# Designing a minibinder against an Amycolatopsis DUF1579 domain-containing protein

Target sequence: MDTRLIGYWSDQEVHPGSPEYTELGFRADGSGWMYWASWSTEFVVHRFGWHLPAPGMLIGRLHLTVGGEWSMDGGDVTHLAEYREEVDTVVELGWAIGPGPELTLDRPLDDALGGRRFRPVEEGGTDPTPAGA

Starting binder sequence: SLSLKEQNKKIVEVIEEAVGSDDEELIAEAKELLAKFRSDIEEEAEKGGSPRMYKFAMKIAESKEYFVELLFEKAKSR

Backbone model:
């Protein structure tokens, strides 16, 4: 099993002045998440299962979408969920890791939000598991 | 004094107005607001604010600082 995808990824270094921020988490147990946030305090979290059916291919099985507003008052980052949707959506996409290392997806996990090029991070800056779910 | 959330919203408003006008005074105002924002984030971290909040807030501040510097360089080259 190709383990290079496992970890945390962010597009901030690729687009350092962007008003939007996307982070991906791929866990070894086959769970994952996509976090998107904007300067205008919007956020979206997708939670998914994933597997690698073939070299360079990724299947994501989205099961939960949460969205709303983030805040950094009160000594921690908080997320006010304005909607929560259980979904059953399959996304198939190509992936590669090149020099950098840089993860490239051949399409965004969510076409409406974008996010295709990522650099590794040691820890998700807003890991949504304790806050977003 | 404004909370971090209020400062963030104010900074976004000033940046958006600066983009529409290329007004050097608005760009300078955005820089001043961002300096205070960063200082207040650092103060919250010193008071025992969560490392997660600090990391997120600094990420947000840095992206705005980078964008404002691009606006400044664009305005200077006119």
């Amino acid at each position: 099993m190709d383990t290079r995808l496992i970890g945390y990824w962010s597009d901030q270094e690729v687009h350092p002045g962007s008003p939007e921020y996307t982070e991906l988490g791929f866990r070894a147990d086959g769970s994952g998440w996509m976090y998107w946030a904007s300067w205008s305090t919007e956020f979206v979290v997708h939670r998914f299962g994933w597997h690698l059916p073939a070299p360079g291919m990724l299947i994501g099985r989205l099961h939960l979408t949460v969205g709303g507003e983030w805040s950094m008052d009160g000594g921690d980052v908080t997320h006010l969920a304005e909607y929560r949707e259980e979904v059953d959506t399959v996304v198939e996409l190509g992936w590669a890791i090149g020099p950098g290392p840089e993860l490239t997806l051949d399409r965004p996990l969510d076409d409406a939000l974008g996010g295709r090029r990522f650099r590794p991070v040691e820890e998700g800056g807003t890991d949504p598991t304790p806050a977003g779910a | 004094s404004l909370s971090l959330k209020e400062q963030n919203k104010k900074i976004v408003e000033v940046i958006e107005e600066a983009v529409g006008s290329d007004d050097e005074e608005l760009i300078a105002e955005a820089k001043e607001l961002l300096a205070k924002f960063r200082s207040d984030i650092e103060e919250e971290a010193e008071k025992g604010g969560s490392p997660r909040m600090y990391k997120f807030a600094m990420k947000i501040a840095e992206s705005k600082e980078y964008f404002v510097e691009l606006l400044f360089e664009k305005a200077k080259s006119r």

The binder has 78 residues in three helices. Helix 1 meets target Trp39, Met72 and Asp73, and helix 2 also touches target Met72. Helix 3 runs from target Gly75, Asp76 and Val77, past Trp70 and Tyr21, to Trp39, Pro16 and Gly17. All structures and binding outcomes here are computed, and none is measured. Residues belong to the binder unless identified as the target's.

## Helix 3 at target Trp70 and Val77

Against the starting design, Ile60 to Gly is predicted to leave a far poorer binder. Ile60 rests against target Trp70, and the glycine candidate cannot be placed reliably on the target. Glycine removes a hydrophobic side chain and tends to destabilize helices, either of which could explain the loss.

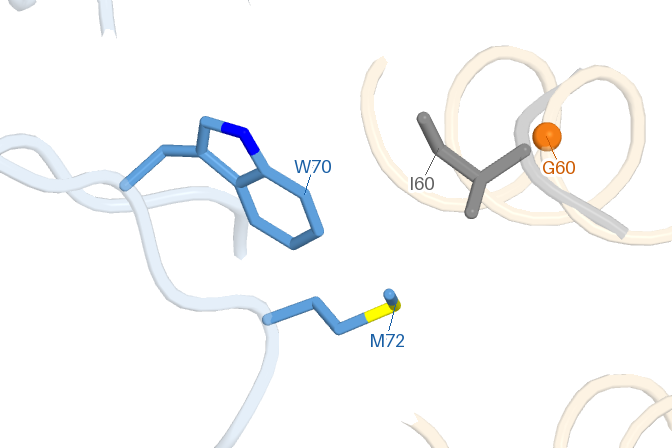
Ile60 to Gly, laid onto the earlier design's pose near target Trp70 and Met72, with the old side chain gray, the new residue orange and target residues blue. Here and below, any dashes link polar atoms that lie close in one sampled model; the discussion ignores those that don't recur across predictions.

The next candidate is Met53 to Ser, and it is modelled as a tighter binder than the starting design. Methionine lies against target Gly75, Asp76 and Val77. Serine keeps the latter two contacts and hydrogen-bonds to the backbone of target Val77, suggesting that a small polar group suits this spot. Phe56 also reaches target Ala37, while helix 1 loses some bonds to target Asp73 and its salt bridge to target Glu69. This candidate becomes the current lead.

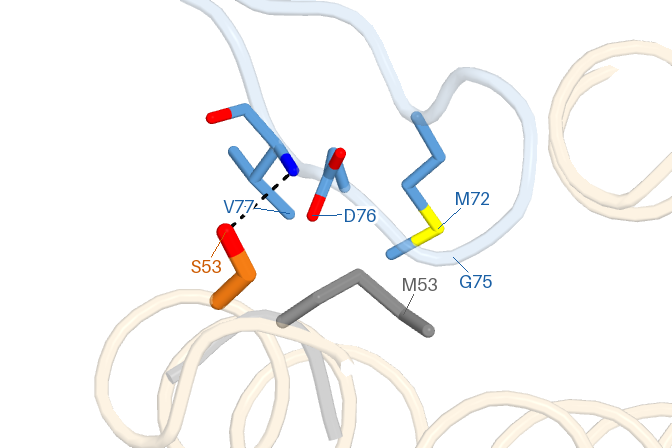
Met53 to Ser beside target Met72, Gly75, Asp76 and Val77.

## Around the target loop from Met72 to Val77

With Phe37 to Tyr and Glu44 to Asp, predicted affinity falls sharply. Phe37 touches target Met72, whereas tyrosine finds no lasting partner. The shorter Asp44 gives up target Gly74 but hydrogen-bonds to the backbone of target Gly75. Ile60 also leaves target Met72, so poorer packing around that methionine may outweigh the polar contacts gained. Neither mutation is kept.

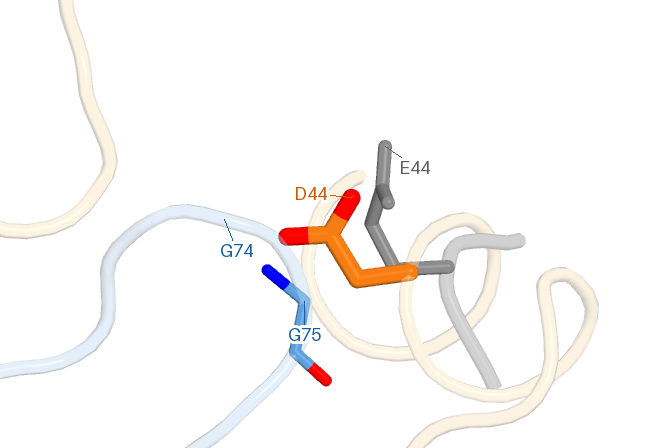
Glu44 to Asp beside target Gly74 and Gly75.

Pairing Leu4 to Ala with Arg52 to Gln is computed to be strongly unfavorable for binding. Ala4 still touches target Met72, though with less hydrophobic surface to offer, and Ala57 loses its contact there. Gln52 lacks the arginine's hydrogen bond to the backbone of target Asp127. Either mutation could be responsible, and the lead stays as it is.

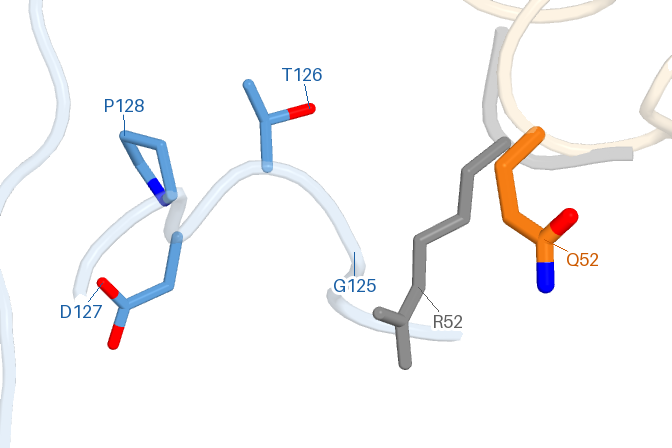
Arg52 to Gln near target Gly125, Thr126, Asp127 and Pro128.

The variant with Leu4 to Arg and Glu62 to Gln is expected to bind far worse. In the current lead, Leu4 sits against target Met72, while Glu62 only grazes target Gln12 and Pro16. The candidate has no dependable bound arrangement and is dropped. Putting a charge against methionine is a plausible cause, but it is not tested alone.

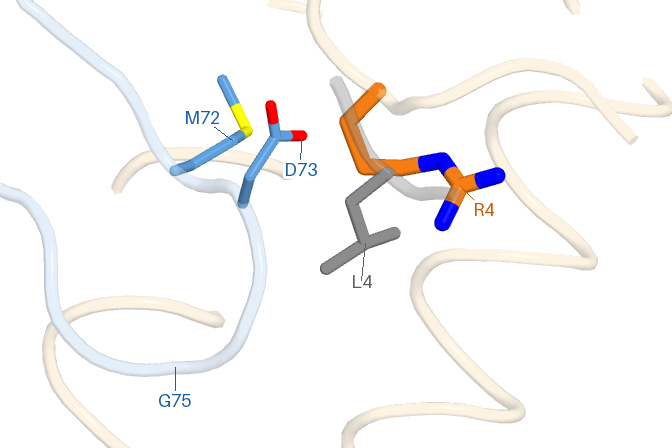
Leu4 to Arg near target Met72, Asp73 and Gly75.

Against the current lead, Lys5 to Asp with Lys55 to Arg is predicted to give a better binder. Lys5 only brushes target Ser71 and Met72. Asp5 hydrogen-bonds to target Ser71 and the backbone of Met72, and through its own backbone to target Asp73, despite the nearby like charge. Arg55 keeps the salt bridge with target Glu123 and adds packing against it.

Ser3 and Leu4 regain their bonds to target Asp73, and Asn8 bonds to the backbone of target Trp39, although Glu44, Arg52 and Ser63 lose contacts. Better anchoring of helix 1 may explain the gain, but the two effects are not separated. Both mutations enter the lead.

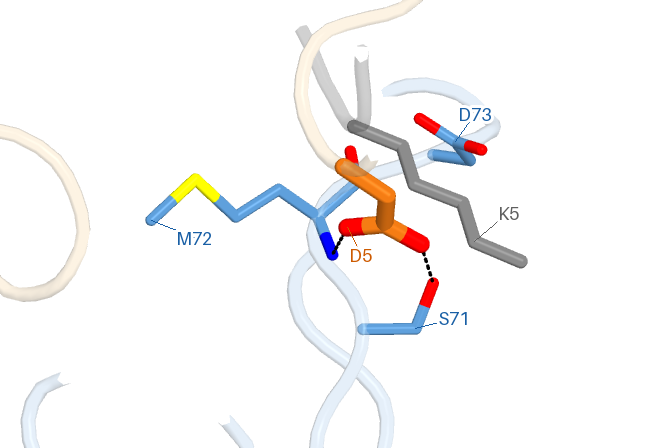
Lys5 to Asp beside target Ser71, Met72 and Asp73.

## Helix 3 and the target's aromatic residues

The next candidate combines Phe56 to Tyr with Lys64 to Glu, and it is modelled as a much looser binder than the current lead. Phe56 nestles among target Tyr35, Trp70 and Val77, while Lys64 lies on target Trp39 and bonds to its backbone. The candidate yields no trustworthy complex and is set aside. A hydroxyl may fit poorly in the hydrophobic patch, and glutamate cannot replace lysine as a hydrogen-bond donor.

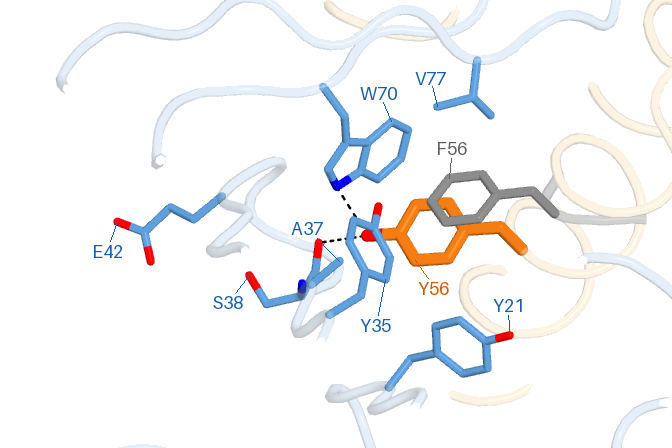
Phe56 to Tyr among target residues including Tyr21, Tyr35, Ala37, Trp70 and Val77.

When the lead is modified through Leu4 to Ile and Phe56 to Pro, its computed affinity drops steeply. Ile4 preserves leucine's contacts with target Met72 and Asp73. Pro56 reaches only target Val77, losing Tyr35 and Trp70, and Asn8 and Ser50 lose hydrogen bonds. Proline is the likelier cause, since it removes the aromatic ring and can distort a helix. Neither mutation is retained.

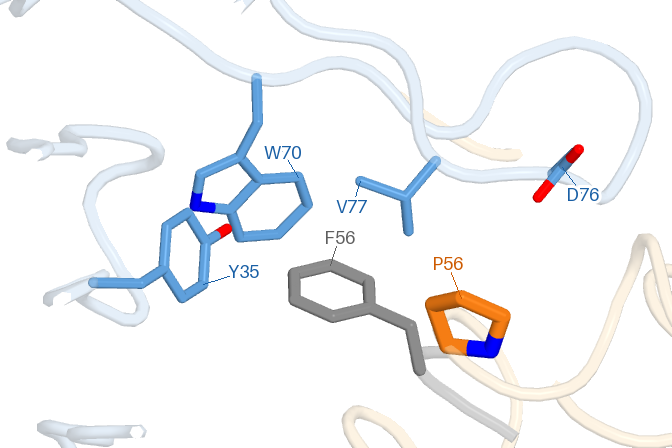
Phe56 to Pro near target Tyr35, Trp70, Asp76 and Val77.

Lys74 to Ala is predicted to be strongly unfavorable and is not kept. Neither side chain makes a lasting contact with the target. Elsewhere, Ser3, Leu4 and Asp5 lose bonds to target Asp73 or Ser71, while contacts appear at target Trp39 and Gly75. The local contacts do not explain this result.

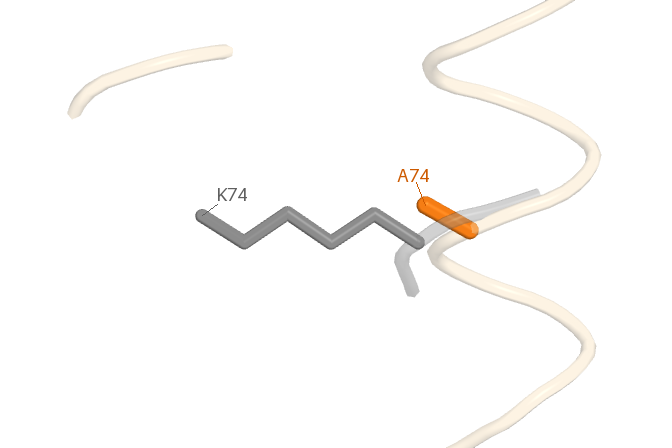
Lys74 to Ala, with no target residue close enough to be drawn.

## Helix 2 and the following loop at target Met72 and Gly75

The Glu44 to Ala variant is expected to bind about as well as the current lead. Glu44 only skims target Gly75, and alanine has no persistent partner, so there appears to be little to lose here. Lys59 also loses its salt bridge to target Glu23, without an evident net cost. The lead keeps Glu44.

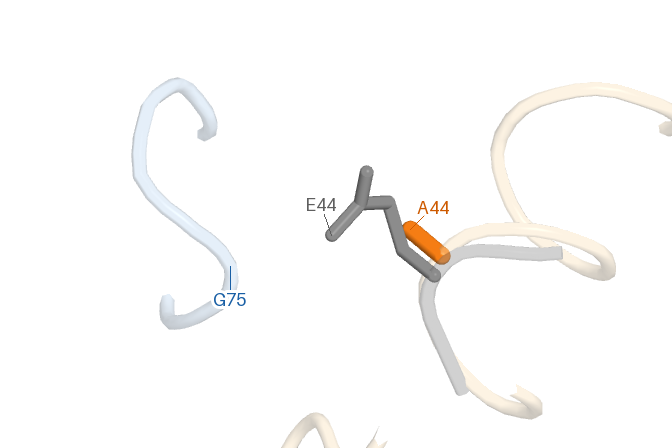
Glu44 to Ala near target Gly75.

Against the current lead, Ile15 to Lys with Gly49 to Leu is predicted to leave a far poorer binder. Lys15 maintains the contact with target Trp39 but brings a charge to it. Leu49 presses on target Gly75, which glycine hardly reaches. Lys59 loses its polar links to target Gln12, Tyr21 and Glu23, and Arg52 pairs with that glutamate instead. This may reflect a shift of helix 3 caused by either mutation, and both are discarded.

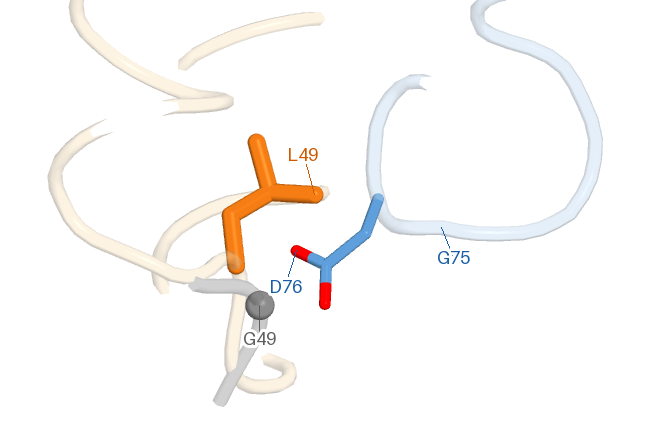
Gly49 to Leu beside target Gly75 and Asp76.

Phe37 to Tyr is now evaluated alone, and the result is modelled as a looser binder than the current lead. Both rings contact target Met72 this time. Asn8, Lys59 and Lys64 lose hydrogen bonds, while Val12, Phe56 and Ser63 gain contacts. Both candidates carrying Tyr37 lose ground, which suggests that its hydroxyl is unwelcome here. Phe37 stays.

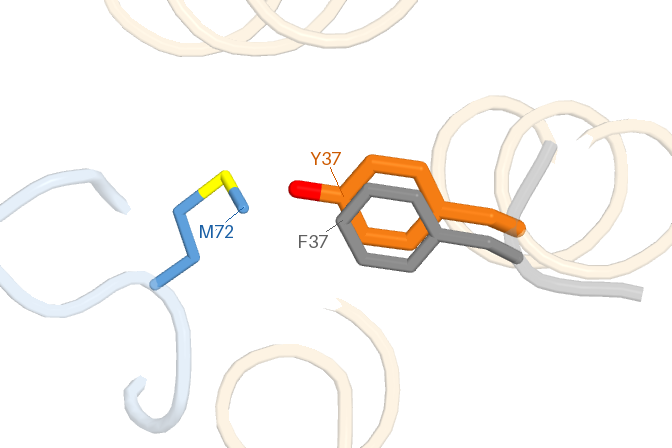
Phe37 to Tyr beside target Met72.

## The surface from target Trp39 to Val77

With Phe56 to Tyr as the only mutation, predicted affinity falls sharply. Tyrosine keeps target Tyr35 and Val77 and hydrogen-bonds to the former, but it loses target Trp70. Among other changes, Ile60 leaves target Trp39. The new bond apparently cannot repay the lost packing, and this mutation could be enough to explain the earlier result with Lys64 to Glu. The lead retains Phe56.

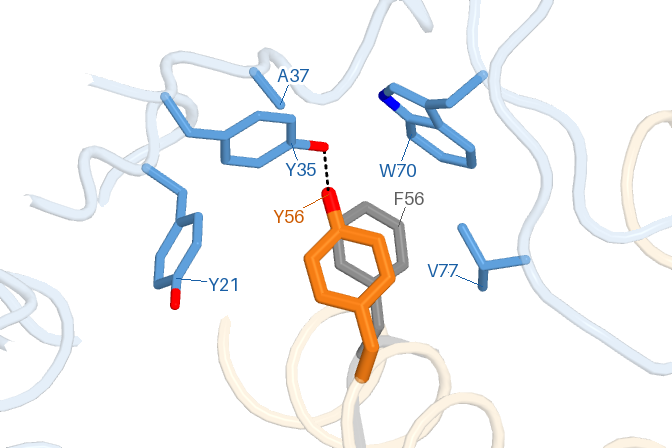
Phe56 to Tyr among target Tyr21, Tyr35, Ala37, Trp70 and Val77.

Together, Asn8 to Val, Arg55 to Asn and Phe67 to Ile are computed to be highly unfavorable. In the lead, Asn8 bonds to the backbone of target Trp39 and Ser40, Arg55 pairs with target Glu123, and Phe67 covers target Gly17 and Trp39. The mutations remove an amide, a positive charge and an aromatic ring, and no reliable placement emerges. Their individual costs are unknown, and none is carried forward.

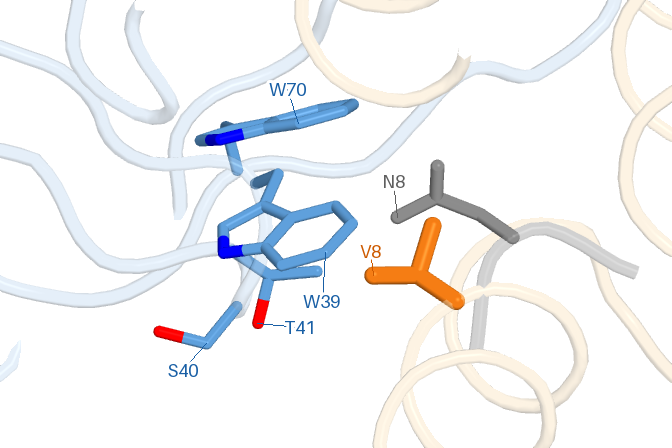
Asn8 to Val near target Trp39, Ser40, Thr41 and Trp70.

The variant with Arg52 to Asp and Phe56 to His is expected to bind far worse. Position 52 stays at the margin, brushing target Asp76 in place of the target loop around Gly125. His56 abandons target Tyr35 and Trp70 and bonds to target Asp76, which Ser50 releases. As with tyrosine and proline, lost contact with target Trp70 is a plausible cause, though Asp52 also adds negative charge near an acidic surface. The lead is unchanged.

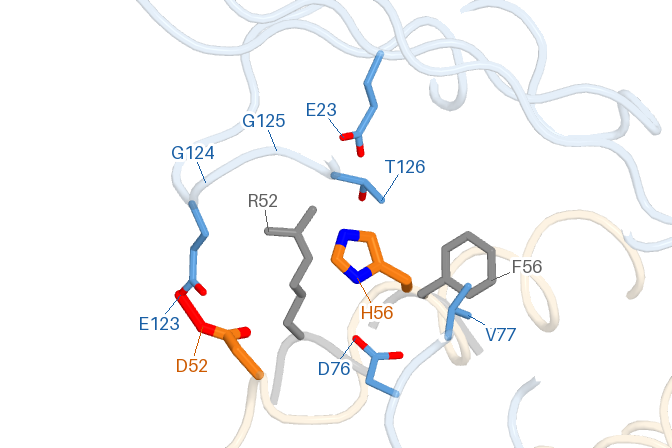
Phe56 to His and Arg52 to Asp near target residues including Glu23, Asp76, Val77 and Glu123.

Against the current lead, the combination of Gly49 to Ala, Ala57 to Ser and Lys64 to Met is predicted to give a better binder. Ala49 remains at the fringe of target Gly75 and Asp76, and Ser57 keeps the contact with target Met72. Met64 still lies on target Trp39 but lacks lysine's bond to its backbone. Val12 and Ser63 gain contacts with that tryptophan and Glu44 with target Gly75, while Asn8 loses its bond to target Ser40. A more hydrophobic setting for target Trp39 may help, but no single mutation can be credited. All three are kept.

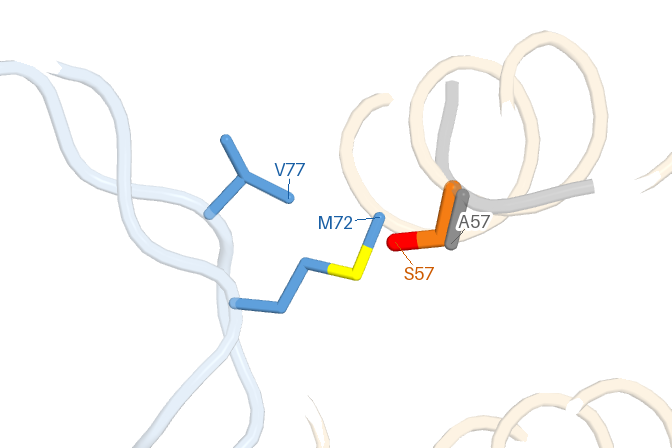
Ala57 to Ser beside target Met72 and Val77.

## The whole interface

The best design carries Lys5 to Asp, Gly49 to Ala, Met53 to Ser, Lys55 to Arg, Ala57 to Ser and Lys64 to Met. It is predicted to bind far better than the start, with a confidently modelled interface.

Final binder sequence: SLSLDEQNKKIVEVIEEAVGSDDEELIAEAKELLAKFRSDIEEEAEKGASPRSYRFSMKIAESMEYFVELLFEKAKSR

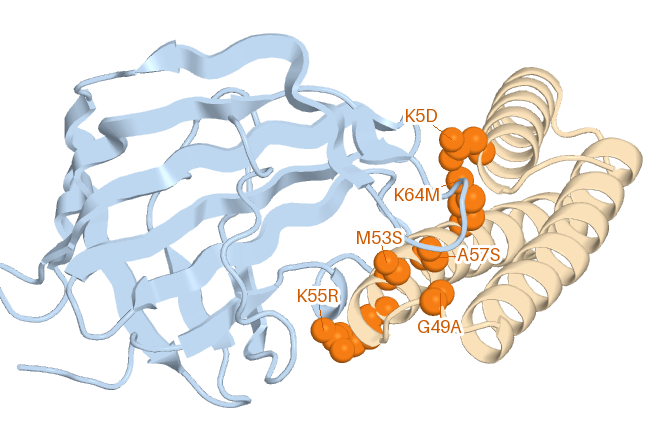
The whole final complex, with the target pale blue, the binder pale orange and side chains that differ from the start as orange spheres.

The predictions favor a hydrophobic center: phenylalanine at 56 against target Tyr35, Trp70 and Val77, a substantial aliphatic side chain at 60, and phenylalanine at 37 against target Met72. Val12, Ile15, Met64 and Phe67 surround target Trp39, and Leu4 meets target Met72, although none of these is tested alone.

Around that center, they favor short polar side chains that reach the target's backbone, most clearly serine at 53. Aspartate at 5 and arginine at 55, the latter facing target Glu123, are supported as a pair, and Ala49, Ser57 and Met64 as a group. Position 44 tolerates alanine.

The predictions disfavor glycine at 60, tyrosine at 37 or 56, and alanine at 74, even though that position has no lasting target contact. Proline and histidine at 56 also fare poorly in the combinations tried. At that position, the predictions favor keeping the ring against target Trp70 over gaining a hydrogen bond.